Designing a Minibinder for the Ribonuclease P Protein Component

How does a small protein bind a surface that mixes positive charge with oily side chains? That is the problem posed by this site on the ribonuclease P protein component from Pseudomonadota, where arginines and lysines lie beside phenylalanine, valine and isoleucine. Covering nonpolar groups is generally favorable, but taking water away from a charge is costly unless a partner replaces it.

Target sequence: MPETRKMLNRSEFVAAARHGRKLVSSSLVVQIHNRGDDAHPRIGITATRKIGNAVTRNRAKRRLRALARDVLARHARPGHDYVLIARHNTPTKAWPVMQAECDRLMADHSRHQP

Starting binder, 68 residues: PEPDISDKDDDEVDKELDKFLKKEKKKGENISKDEAFERWFKFIDKKMGGKYSKEDYMMVFYISLILN

Every structure here is modeled, and every binding outcome is a prediction drawn from such models rather than a measurement. Each mutation is made in the current lead, which at first is the starting binder.

1. Q: Met59, in the binder's third helix, rests against target Arg10 and Phe13. What does Met59→Leu do? A: Predicted binding is essentially unchanged, and methionine stays. Leucine keeps both contacts and adds target Val14, which suggests that either nonpolar side chain fills the space adequately.

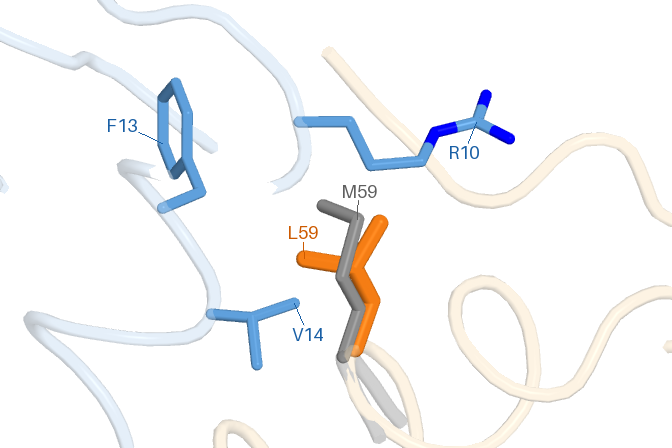
Binder Met59→Leu, with the old side chain in gray, the new one in orange, and target Arg10, Phe13 and Val14 in blue. Only one of the repeated predictions is pictured each time, with dashes for its possible hydrogen bonds; the description keeps to bonds found in a majority of the models.

2. Q: Late in the same helix, binder Leu67 touches target Ile85. How does Leu67→Val fare? A: Computed binding goes down, so leucine is retained. Valine still meets Ile85, but it is shorter and branches closer to the backbone, so it may pack less well or suit the helix less.

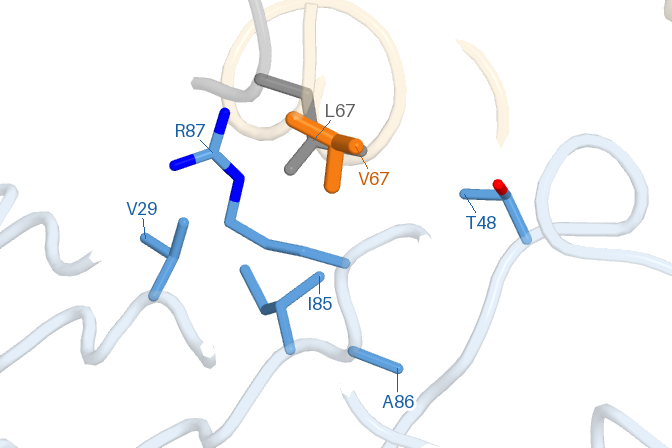
Binder Leu67→Val with target Val29, Thr48, Ile85, Ala86 and Arg87.

3. Q: Binder Glu55, also in helix 3, lies against target Arg10 and Ser11. What follows from Glu55→Asp, which keeps the charge on a shorter chain? A: Predicted binding holds about level, and the current lead stands. Aspartate touches only Arg10, so the Ser11 contact seems dispensable.

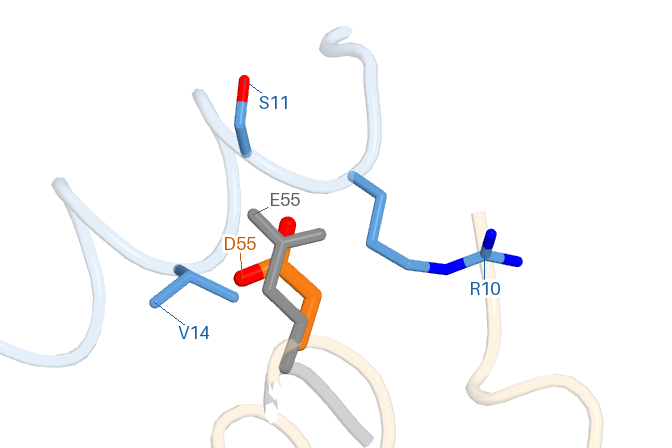
Binder Glu55→Asp beside target Arg10, Ser11 and Val14.

4. Q: The next binder residue, Asp56, forms a salt bridge with target Arg10. What happens with Asp56→Tyr? A: Predicted binding is weaker, and the mutant is set aside. It has no reliable modeled placement on the target. Losing the charge pair is a plausible cause, though the ring's bulk could also matter.

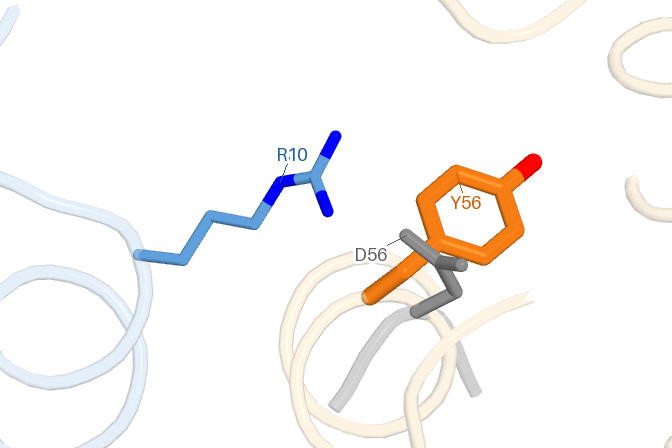
Binder Asp56→Tyr and target Arg10.

5. Q: Ser6, in the binder's opening loop, has no consistent target partner. Does Ser6→Ala matter? A: Computed binding hardly moves, so serine remains. Alanine grazes target Ala47 and Arg57, and the binder shifts position. Binder Asp9 and Asp14 gain salt bridges to target Arg49 while binder Asp10 stops packing against it, changes that may offset one another.

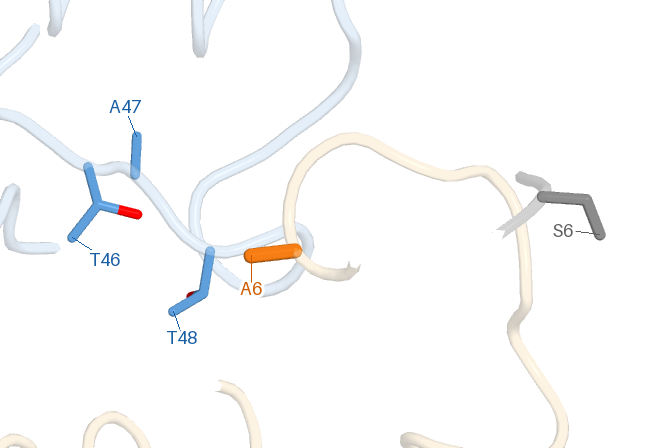
Binder Ser6→Ala near target Thr46, Ala47 and Thr48, with the old binder superimposed on the new pose.

6. Q: Binder Asp14, in helix 1, just brushes target Lys50. What comes of Asp14→Ser? A: Predicted binding is about the same, and aspartate is kept. Serine lightly touches target Arg49, against which binder Asp10 no longer packs. Binder Glu2 gains a salt bridge to target Arg65, and binder Pro3 meets target Leu8 and Phe13. The charge at position 14 appears unnecessary in this setting.

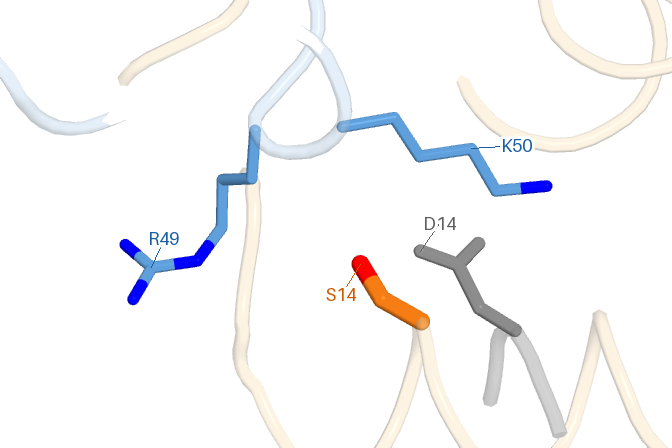
Binder Asp14→Ser with target Arg49 and Lys50.

7. Q: Binder Tyr62, in helix 3, lies across target Ala17 and Arg18 and hydrogen-bonds to the arginine. How does Tyr62→Asp compare? A: Computed binding goes down sharply, and tyrosine stays. No dependable bound arrangement emerges. An acid could in principle pair with arginine, but this short one probably cannot replace the ring's broad packing surface.

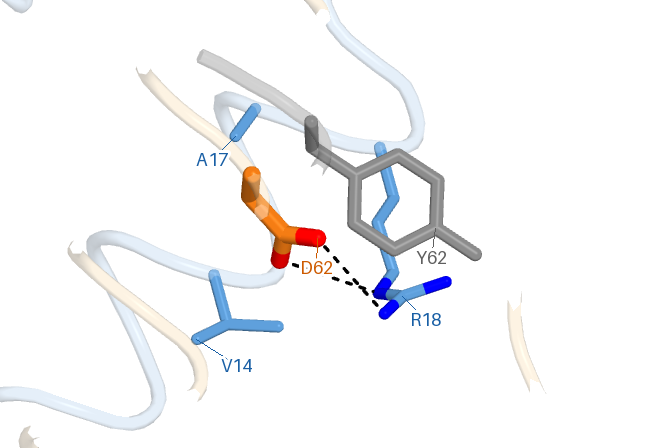
Binder Tyr62→Asp beside target Val14, Ala17 and Arg18.

8. Q: Ile63, next along the binder's helix, sits against target Phe13 and Ile85. What is the effect of Ile63→Glu? A: Predicted binding is far weaker, so the mutation is dropped. The mutant's position on the target is uncertain. Glutamate likely sacrifices hydrophobic packing while bringing a charge to two side chains that cannot compensate for it.

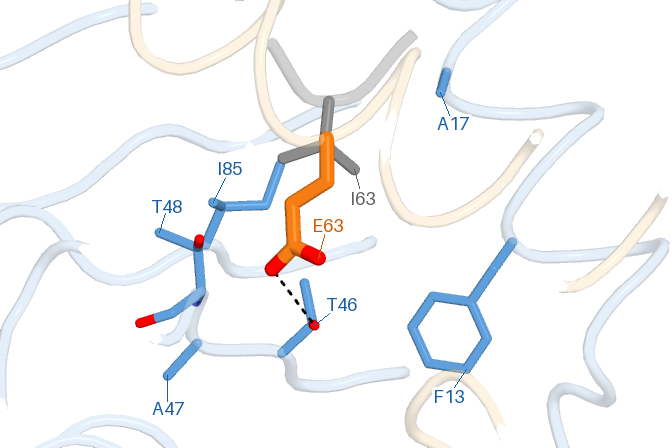
Binder Ile63→Glu among target Phe13, Ala17, Thr46, Ala47, Thr48 and Ile85.

9. Q: Return to binder Glu55, against target Arg10 and Ser11. What if Glu55→Leu removes its charge? A: There is no appreciable change in predicted binding, and glutamate remains. Leucine keeps both contacts and reaches target Val14. With aspartate also tolerated, this position seems permissive about length and charge.

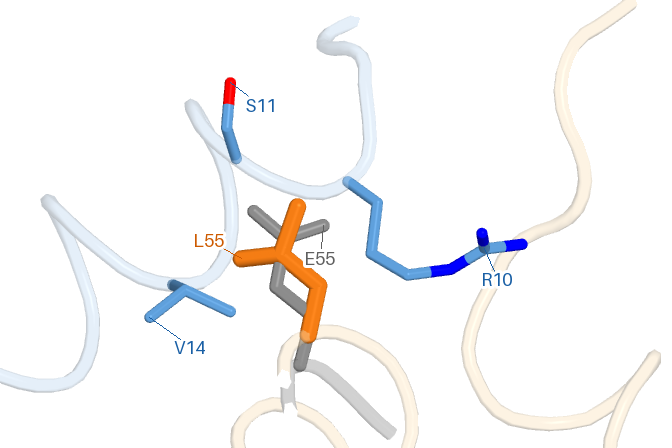
Binder Glu55→Leu with target Arg10, Ser11 and Val14.

10. Q: Ile63→Ala puts a small nonpolar side chain where the binder meets target Phe13 and Ile85. What should we expect? A: Predicted binding is greatly reduced, and isoleucine keeps its place. The model offers no trustworthy placement. Alanine adds no charge, so the likely problem is too little hydrophobic bulk.

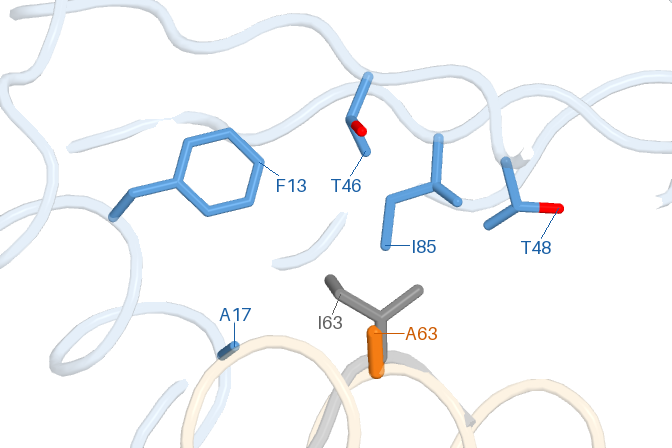
Binder Ile63→Ala, superimposed on the earlier design's pose, with target Phe13, Ala17, Thr46, Thr48 and Ile85.

11. Q: Binder Asp18, in helix 1, makes glancing contact with target Lys50. What does Asp18→Glu do? A: Computed binding goes up, and this mutant becomes the current lead. Glutamate has no persistent target contact in this model, so the contacts do not explain the gain. Its greater preference for helices is one possibility.

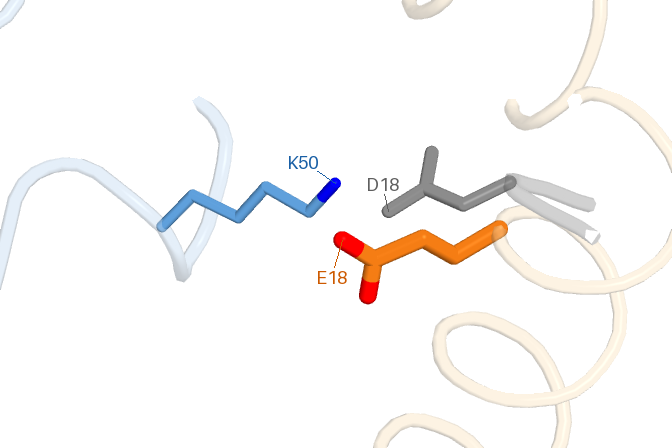
Binder Asp18→Glu and target Lys50.

12. Q: Binder Asp7, early in helix 1, makes a salt bridge with target Arg49. How does Asp7→Ser turn out? A: Predicted binding is reduced, so aspartate stays. Serine only skims Arg49, which pairs with binder Asp14. Binder Pro1 loses target Phe13, and binder Glu2 loses its bonds to target Arg10 and Lys61. The original bridge may help position the whole opening loop.

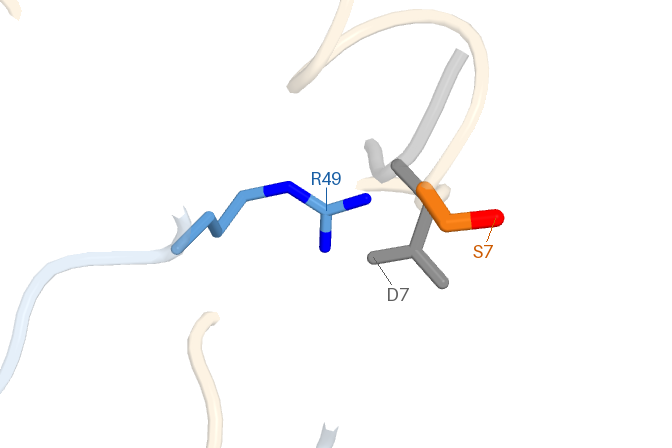
Binder Asp7→Ser beside target Arg49.

13. Q: In the current lead, Lys33 of helix 2 is only just in contact with target Arg18. What follows from Lys33→Arg, which preserves the positive charge? A: Computed binding goes down steeply, and lysine is retained. The complex cannot be modeled with confidence, leaving the cause unclear. Perhaps the larger charged group is hard to accommodate beside another arginine.

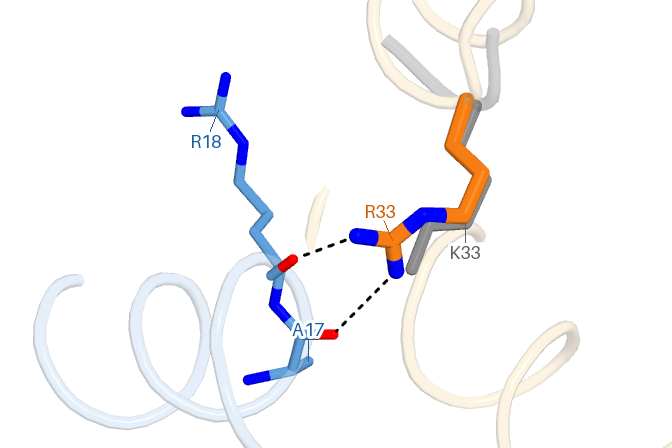
Binder Lys33→Arg with target Ala17 and Arg18.

14. Q: Binder Asp4, in the opening loop, grazes target Arg10. What happens when Asp4→Asn neutralizes it? A: Predicted binding is improved, and the mutation joins Glu18 in the current lead. Asparagine touches Arg10 just as lightly, so the contacts give no reason for the difference.

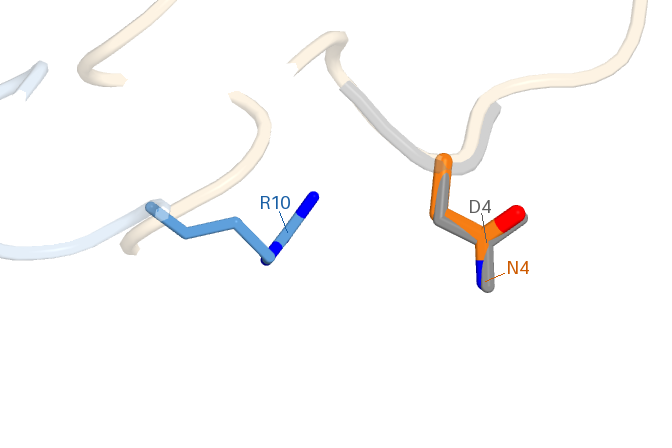
Binder Asp4→Asn near target Arg10.

15. Q: Binder Ser53, in the loop before helix 3, also brushes target Arg10. How does Ser53→Arg fare? A: This mutant has much weaker predicted binding and is discarded. The new arginine sits close to Arg10, and the binder shifts. Binder Pro1 and Met59 lose their packing against Arg10, and binder Glu55 loses a salt bridge to it. Repulsion between like charges is the likely cause.

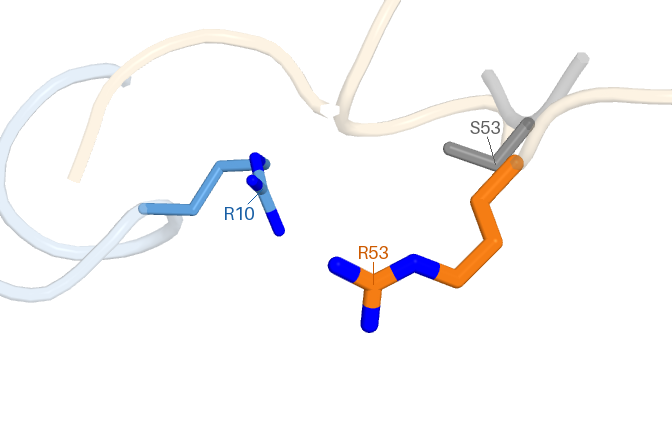
Binder Ser53→Arg and target Arg10.

16. Q: Pro1, at the binder's tip, rests on target Leu8, Asn9, Arg10 and Phe13. What does Pro1→Met bring? A: Predicted binding is stronger, making this the current lead. Methionine keeps all but the Leu8 contact, and its backbone hydrogen-bonds to target Thr46 and the backbone of target Ile45. Binder Glu2 loses a salt bridge to target Arg57 but gains hydrogen bonds to target Thr46 and the backbone of target Ala47, while binder Met58 gains packing against target Arg18. A flexible side chain and a backbone freed from proline's ring may together let the tip settle along the target's strand.

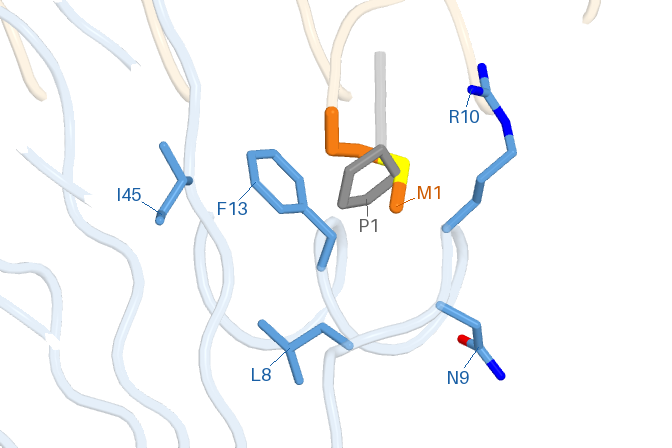
Binder Pro1→Met among target Leu8, Asn9, Arg10, Phe13 and Ile45.

17. Q: Binder Ile63 still contacts target Phe13 and Ile85. What about Ile63→Asn, which offers a neutral, polar side chain of moderate size? A: Computed binding goes down a long way, and the current lead stands. No credible placement is found. Together with glutamate and alanine, this suggests that the position needs both bulk and nonpolar character.

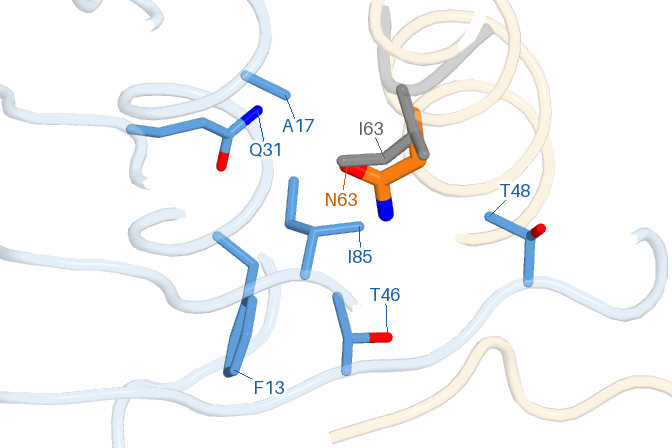
Binder Ile63→Asn with target Phe13, Ala17, Gln31, Thr46, Thr48 and Ile85.

18. Q: Binder Tyr62 continues to cover target Ala17 and Arg18. What is the result of Tyr62→Gln? A: Predicted binding is greatly reduced, so tyrosine remains. Glutamine touches both residues, and binder Ile66 gains target Val29. However, binder Lys33 and Met58 lose contacts with Arg18, and binder Glu55 loses its bridge to target Arg10. As with aspartate, the missing ring may be the problem, perhaps because it also supports neighboring contacts.

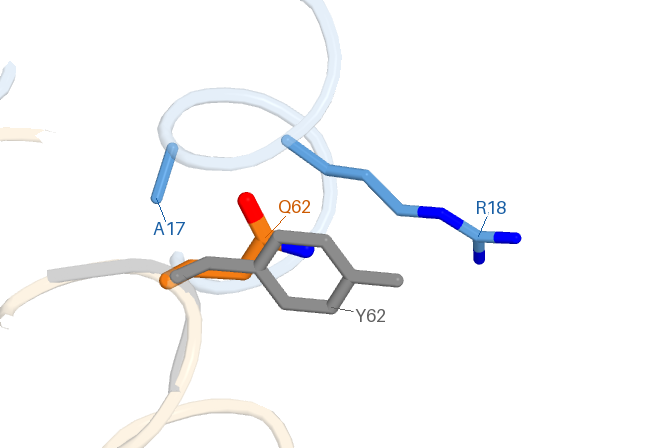
Binder Tyr62→Gln beside target Ala17 and Arg18.

19. Q: Binder Met1 lies against target Asn9, Arg10 and Phe13, with its backbone hydrogen-bonded to target Ile45 and Thr46. How does Met1→Phe compare? A: Predicted binding is far weaker, and methionine is kept. Phenylalanine preserves the backbone bonds but gives up Asn9. Binder Glu2 trades its hydrogen bonds to target Thr46 and Ala47 for a bridge to target Arg57, and binder Met59 loses target Arg10. The backbone bonds appear insufficient alone, and a rigid ring may fit less well than a flexible chain.

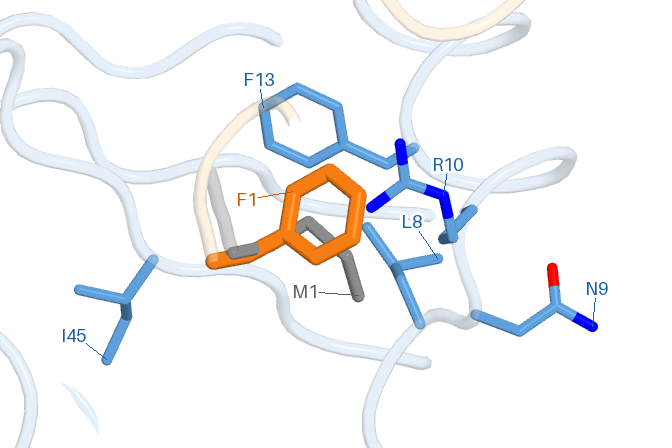
Binder Met1→Phe among target Leu8, Asn9, Arg10, Phe13 and Ile45.

The best design overall carries Pro1→Met, Asp4→Asn and Asp18→Glu. Its predicted binding is far stronger than that of the starting binder, and its interface is modeled with confidence.

Final binder: MEPNISDKDDDEVDKELEKFLKKEKKKGENISKDEAFERWFKFIDKKMGGKYSKEDYMMVFYISLILN

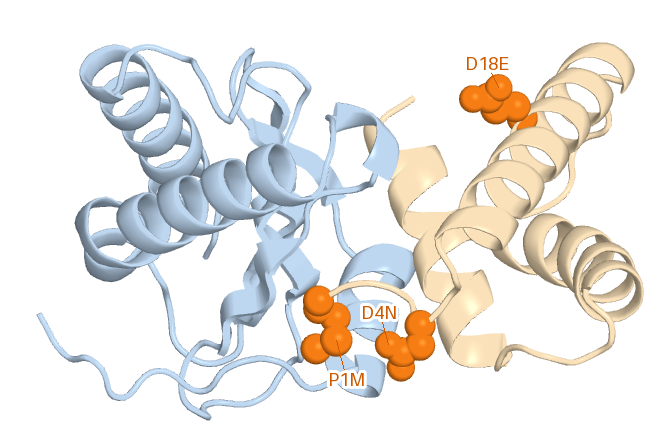
The whole final complex, with the target in pale blue, the binder in pale orange, and side chains that differ from the start as orange spheres.

What does this target want from a binder? The predictions favor a helix that lays substantial hydrophobic side chains over target Phe13, Val14, Ala17 and Ile85. On the binder, that means nonpolar bulk at Ile63, an aromatic ring at Tyr62, and leucine rather than valine at position 67. Position 59 accepts methionine or leucine, and position 55 accepts either acid or leucine. Binder Met58 and Ile66 share this face, though their importance is untested. At the binder's tip, flexible Met1 is preferred, with its backbone bonded to the target's strand.

Around this core, the predictions favor acids facing target arginines, notably binder Asp7 at target Arg49 and binder Asp56 at target Arg10. Binder Glu18 pairs with target Lys50 in the final model, although that bridge is absent when the mutation first appears. More negative charge is not always preferred, as binder Asn4 shows. The changes to avoid in the binder, by these predictions, are a small or polar residue at 63, loss of the ring at 62, phenylalanine at 1, and arginine at 33 or 53, where the target already presents an arginine of its own.